# Side-chain variants of a minibinder against 5-carboxymethyl-2-hydroxymuconate isomerase

Target, the isomerase from Pseudomonadota: MPHLTIEYSNNLGTTLAPALLHAANEALMHTGQFQEADIKSRAIGFDHFAIGTADKARAFVAAKLSILGGRTAGTKREIAQALLAALETAIAADGLELQTSVEILDIDRDSYAKSHRQG

Starting binder, 63 residues: SARAFRARQRAAFRLAQFLLAEYRRFGGDPEFREMVDRHLRSWHDAGLLDDDDYRAFRRRLAQ

Co-folded model of the target and the binder:
Amino acid sequence: MPHLTIEYSNNLGTTLAPALLHAANEALMHTGQFQEADIKSRAIGFDHFAIGTADKARAFVAAKLSILGGRTAGTKREIAQALLAALETAIAADGLELQTSVEILDIDRDSYAKSHRQG
Amino acid sequence: SARAFRARQRAAFRLAQFLLAEYRRFGGDPEFREMVDRHLRSWHDAGLLDDDDYRAFRRRLAQ
Repeated sequence: MPHLTIEYSNNLGTTLAPALLHAANEALMHTGQFQEADIKSRAIGFDHFAIGTADKARAFVAAKLSILGGRTAGTKREIAQALLAALETAIAADGLELQTSVEILDIDRDSYAKSHRQG
Repeated sequence: SARAFRARQRAAFRLAQFLLAEYRRFGGDPEFREMVDRHLRSWHDAGLLDDDDYRAFRRRLAQ
């Protein structure tokens, strides 16, 4: 942990993922909550998406961050706000109504397993 | 706030450096170049990159 998943609408550009991932990982590092090498992030752009039913130019970025449980609600909110700000800086979305969201999900410590090989 | 804006300026600068390095590593993909160009313009328009930094990044993107 932490594991970050970013889903986005491809009308933001099919090459957006590197910007989102770098900005997000850097923001997570700056929280002081995580070791640099433990941050694992991935992104996927969707060619097929819908936002409501209106015929309008709309886009989304939805981030889910899975972290080991035990942090306070206040700490999780601070992490989410830092991540949100970084994602918003990493998006050039001229002329699109954009919704960006971050959700923090607790990993149950009693059912989490991890292995690390040094290479 | 001024502190929050400065943090965004530093973030935009570091991300610009990263994106230029990725563009070169991926063989200069035209769609990636266009995405980088859009970000540089957006950051410059928002005051997150000053004129000198913007011009320098634009020159590196053209290489």

The site comprised two helical stretches of the target, around P18–E26 and E88–A90, and their adjoining loops. Binder helix 1 lay mainly against the first stretch, where its R14 formed a salt bridge with target E26. Helix 2 reached from target T14 and T15 to T89–A92. All structures and effects on binding were computed, not measured, and reflect a structure prediction model's assessment of the interface.

## 1. R8→L

Binder R8, on helix 1, only grazed target T89. The leucine variant underperformed the starting design in silico. It could not be placed reliably on the target, leaving the cause unclear.

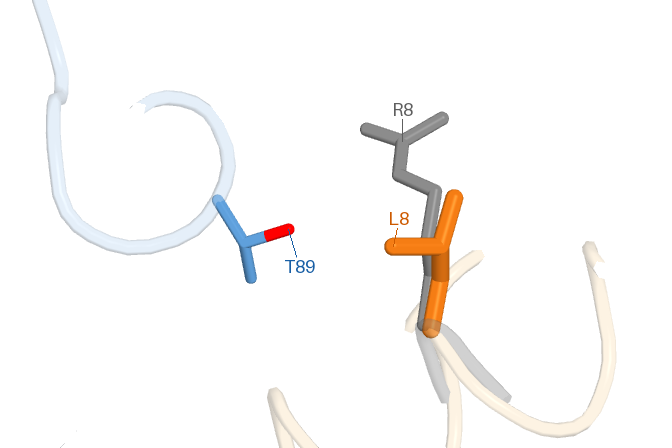
R8→L near target T89, with the old side chain gray, the new one orange and target residues blue. Dashes in these pictures mark polar contacts in a single prediction; the discussion ignores those that don't recur across predictions.

## 2. F18→I

Binder F18, on helix 1, rested against target P18 and H22. With isoleucine, predicted binding was much weaker. No dependable pose emerged, but a short, branched side chain probably could not cover those two rings as phenylalanine had.

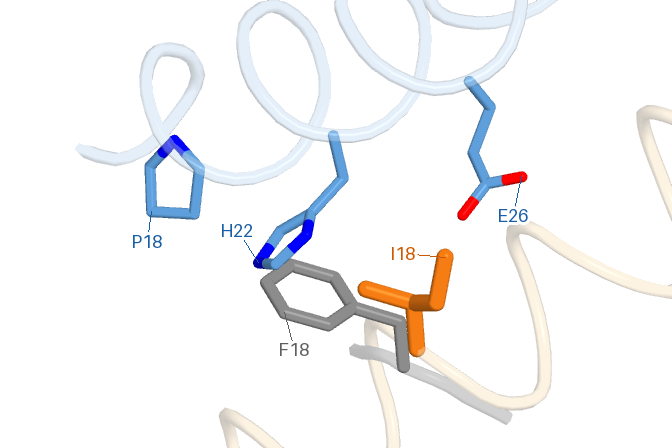
F18→I with target P18, H22 and E26.

## 3. F32→N

From helix 2, binder F32 also met target P18. Asparagine was predicted to be harmful. The binding geometry was uncertain, though a small polar amide would plausibly be a poor partner for proline's nonpolar ring.

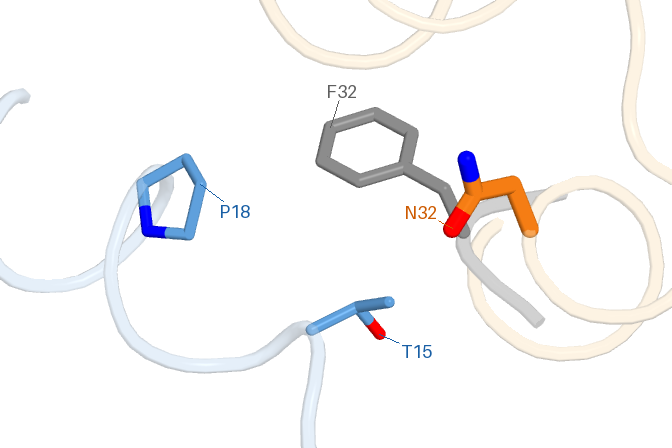
F32→N beside target T15 and P18.

## 4. H39→W + S42→I

On binder helix 2, H39 hydrogen-bonded to the backbone of target A90 and lay against A92, which binder S42 just brushed. The design underperformed badly in silico. Tryptophan may have been too bulky, but without a trustworthy pose or separate variants, neither change could be blamed.

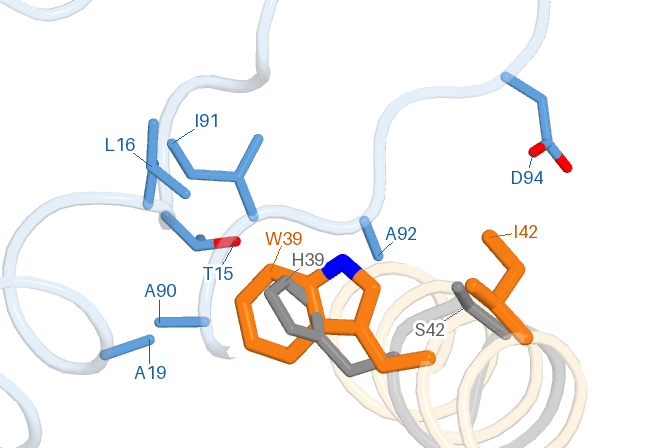
H39→W + S42→I amid target T15, L16, A19, A90–A92 and D94.

## 5. A46→R

Binder A46, on helix 2, had no consistent contact with the target. The arginine variant was predicted to bind more tightly and replaced the starting design as the current lead. R46 lay against target T89 and hydrogen-bonded to the backbone of E88, T89 and I91, while binder R38 gained a bond to the backbone of target L12. Arginine's reach and hydrogen-bond donors likely suited the carbonyls exposed where the target helix ended.

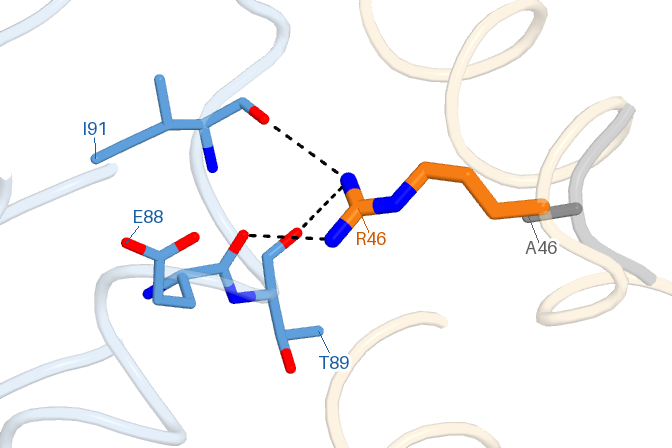
A46→R with target E88, T89 and I91.

## 6. R38→F

Besides bonding to target L12, R38 on binder helix 2 leaned on target D94 and formed a salt bridge with it. Phenylalanine was predicted to be very harmful. The ring contacted target A92 and D94, which apparently did not compensate for the lost polar interactions.

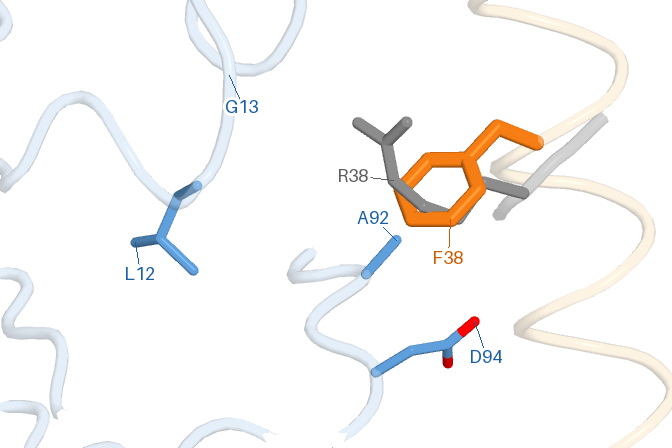
R38→F among target L12, G13, A92 and D94.

## 7. M35→Y + W43→F

On binder helix 2, M35 skimmed target T15, and W43 hydrogen-bonded to the backbone of target T89. The pair of changes greatly weakened predicted binding. Binder Y35 pressed against target T15 and L16 and bonded to their backbone, while binder F43 touched target T89 but lacked a donor. Binder F32 lost target P18, and binder R38 traded its bond to target L12 for contact with A92. Either change could have been responsible.

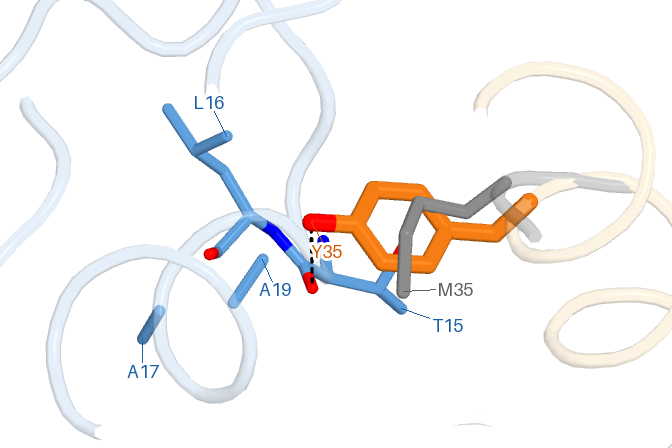
M35→Y with target T15, L16, A17 and A19.

## 8. L19→R + F32→R

Binder L19, on helix 1, and F32 covered target A19 and P18, respectively. In silico, the double arginine design underperformed the current lead. Binder R19 retained target A19 and hydrogen-bonded to T15, and binder R32 shifted to that same threonine. Binder E22 and M35 picked up target P18 and G13, respectively, but binder R38 lost its bond to target L12. Charged groups may have suited this nonpolar patch poorly.

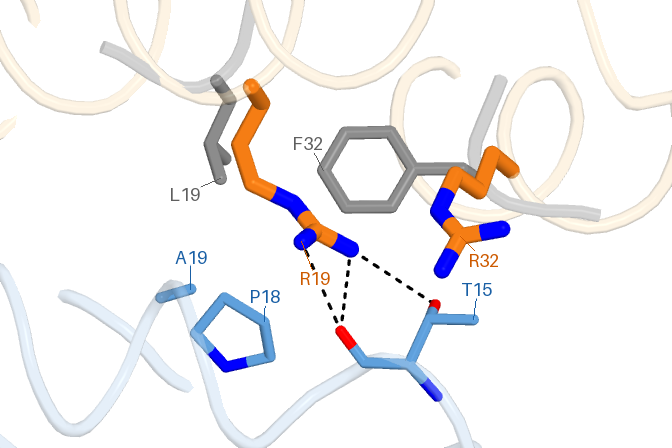
L19→R + F32→R facing target T15, P18 and A19.

## 9. R8→A + D45→R

Binder R8 made marginal contact with target T89, and D45 on binder helix 2 had no regular partner on the target. Together the changes were predicted to be helpful, and both were carried forward. Binder A8 remained peripheral, whereas R45 formed a salt bridge with target D94. Reversing the charge near that aspartate was a plausible explanation, although neither change was tested alone.

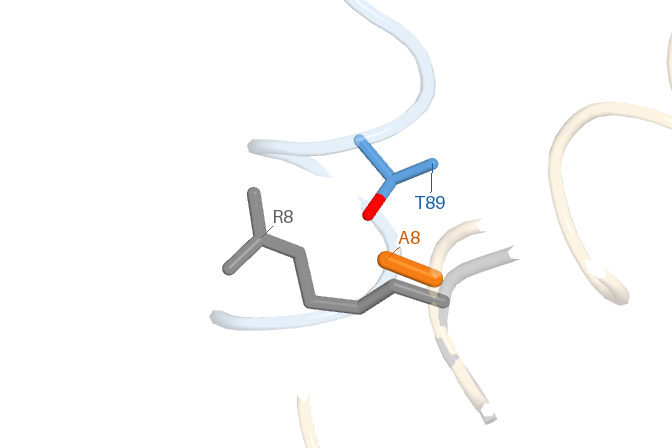
R8→A near target T89.

## 10. L19→F

Binder L19 sat against target A19. The phenylalanine variant was predicted to bind far more weakly. The ring kept that contact, but binder L15 lost target A19 and gained A23, suggesting that the extra bulk disturbed neighboring packing.

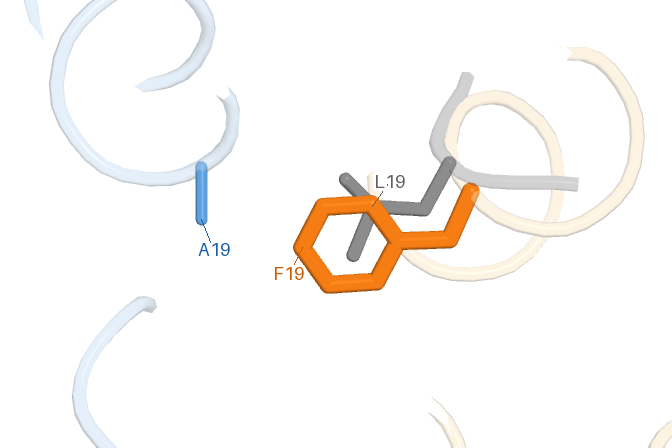
Binder L19→F opposite target A19.

## 11. F26→M

F26, on binder helix 1, made no sustained contact with the target. The methionine variant outperformed the current lead in silico and took its place. Binder M26 formed no lasting contact either, so the interface contacts did not explain the gain.

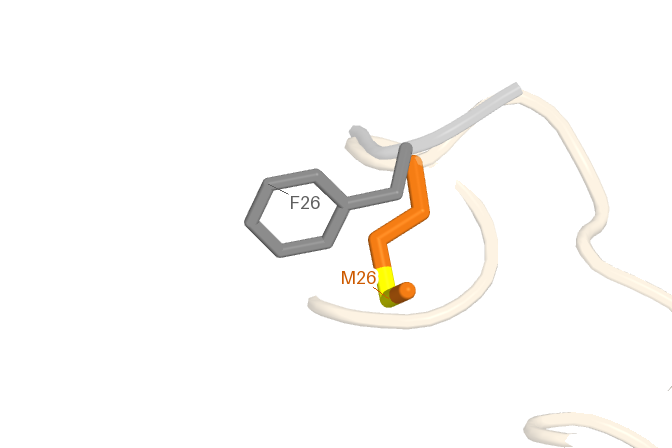
F26→M, with no target residue near enough to show.

## 12. E31→K + H39→F

On binder helix 2, E31 lay against target T15, while H39 engaged target A90 and A92. Predicted binding weakened with the two changes. Binder K31 scarcely reached target T15, and binder F39 contacted target L16 and A92 without bonding to the A90 backbone. As in design 4, replacing histidine may have mattered, but its effect was not isolated.

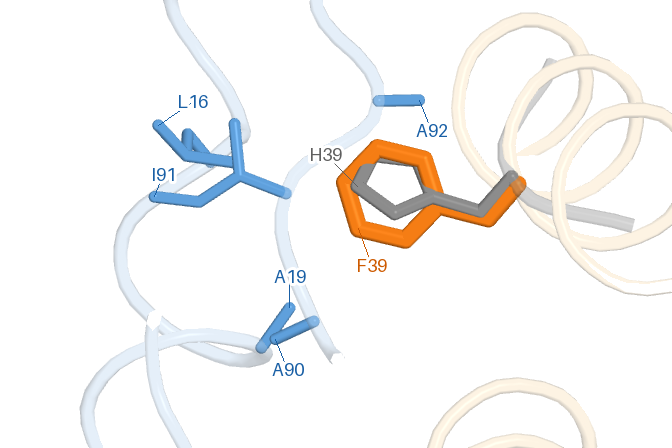
H39→F among target L16, A19 and A90–A92.

## 13. M35→Y

In the current lead, binder M35 rested on target T15. Tyrosine alone was predicted to be strongly harmful. It again contacted target T15 and L16 and bonded to their backbone, while binder F32 again lost target P18 and binder R46 lost its bond to target T89. Here and in design 7, the larger side chain appeared to gain contacts at the expense of more useful ones.

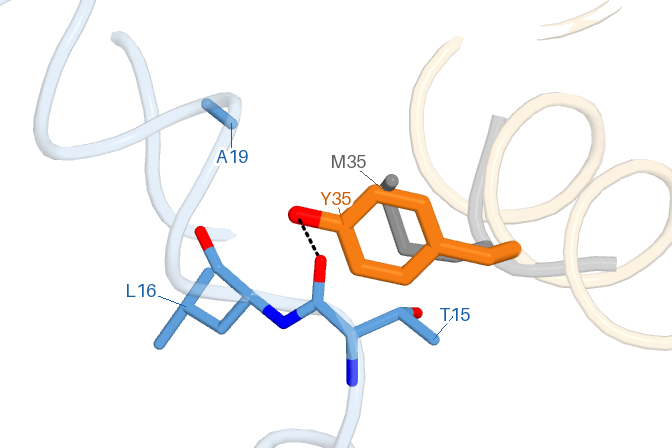
M35→Y beside target T15, L16 and A19.

## 14. F32→H

Binder F32 still covered target P18. The histidine variant underperformed by a wide margin in silico. H32 held no stable contact with the target, suggesting, as asparagine had, that a smaller, more polar group could not maintain the packing against proline.

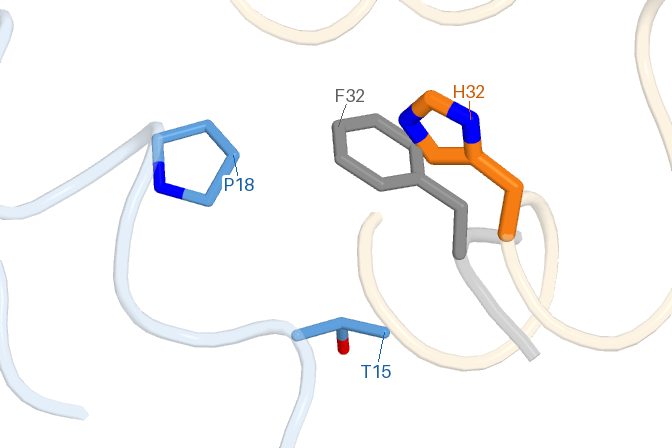
F32→H near target T15 and P18.

## 15. E31→Y

Binder E31 abutted target T15. Tyrosine was predicted to be harmless but brought no clear gain, and it was not kept. It touched target T15 only lightly, while binder H39 gained a bond to the backbone of target A92. The glutamate's charge therefore seemed dispensable.

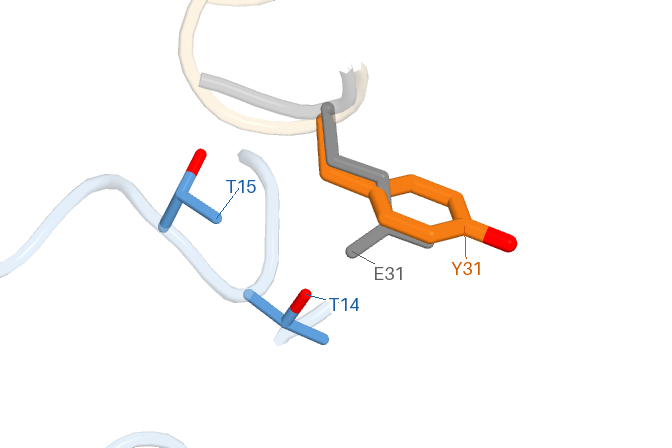
E31→Y alongside target T14 and T15.

## 16. L19→A

Binder L19 supplied a nonpolar contact with target A19. Shortening it to alanine sharply weakened predicted binding. That contact disappeared, and binder F32 moved from target P18 to T15, while binder L15 and W43 gained target A23 and A90, respectively. Taken with design 10, this suggested a space sized for leucine.

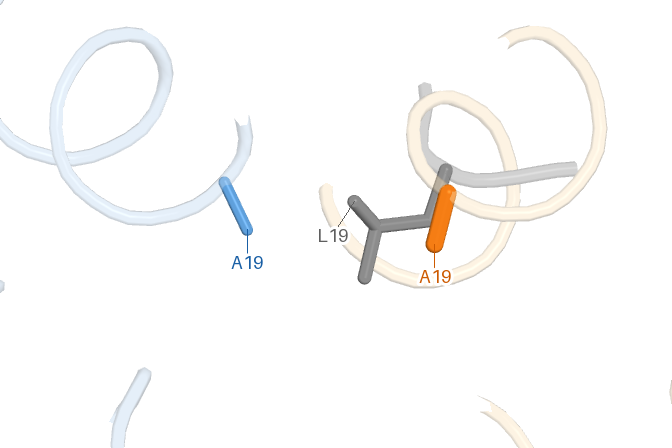
Binder L19→A opposite target A19.

## 17. F32→W + S42→F

Binder F32 and S42 lay against target P18 and A92, respectively. Enlarging both gave a design that underperformed in silico. Binder W32 retained target P18, and binder F42 spread across target I91–D94. However, binder F18 lost target P18, and binder R38 and R46 lost their respective backbone bonds to target L12 and E88. Either larger ring might have displaced these neighbors.

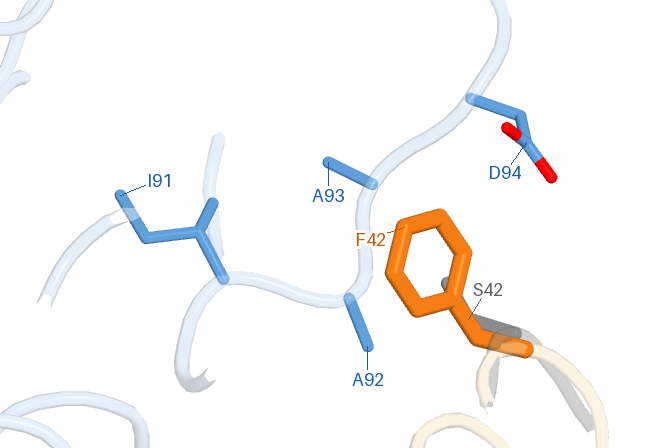
S42→F with target I91, A92, A93 and D94.

## 18. F18→S

Binder F18 spanned target P18 and H22. Serine was predicted to be highly harmful. The complex could not be modeled with confidence, but the result agreed with design 2 in suggesting a need for a broad aromatic surface.

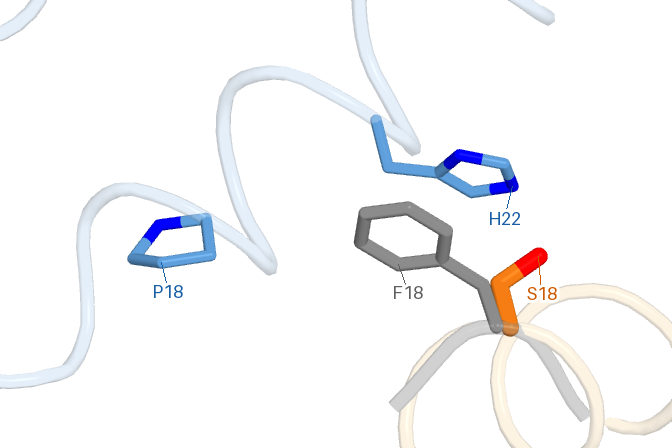
Binder F18→S with target P18 and H22.

## The best design and what the predictions favored

The best design combined R8→A + F26→M + D45→R + A46→R. It far outperformed the starting design in silico, and its interface was confidently predicted.

Its sequence: SARAFRAAQRAAFRLAQFLLAEYRRMGGDPEFREMVDRHLRSWHRRGLLDDDDYRAFRRRLAQ

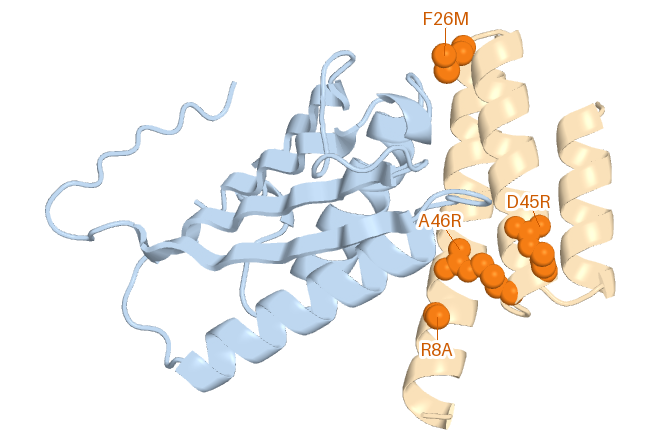
The whole final complex, with the target pale blue, the binder pale orange and side chains that differ from the start as orange spheres.

Against target P18, A19 and H22, the predictions favored closely fitted nonpolar side chains: phenylalanine at binder positions 18 and 32, and leucine at 19. Binder L15 and the salt bridge from binder R14 to target E26 also belonged to this surface but were never varied.

Along helix 2, they favored hydrogen-bond donors directed at the target backbone: binder R38 to target L12, H39 to A90, W43 to T89, and R46 to E88, T89 and I91. Binder R45 added a positive charge beside target D94. Support was firmest for binder R38 and R46, since positions 39, 43 and 45 changed only in pairs. Binder position 31 tolerated tyrosine, and methionine was preferred at 26 for no evident reason.

The predictions argued against smaller or polar residues at binder positions 18 and 32, shrinking or enlarging L19, replacing R38 with a nonpolar ring, and placing tyrosine at 35. Bulky side chains that added contacts of their own while displacing established ones were best avoided.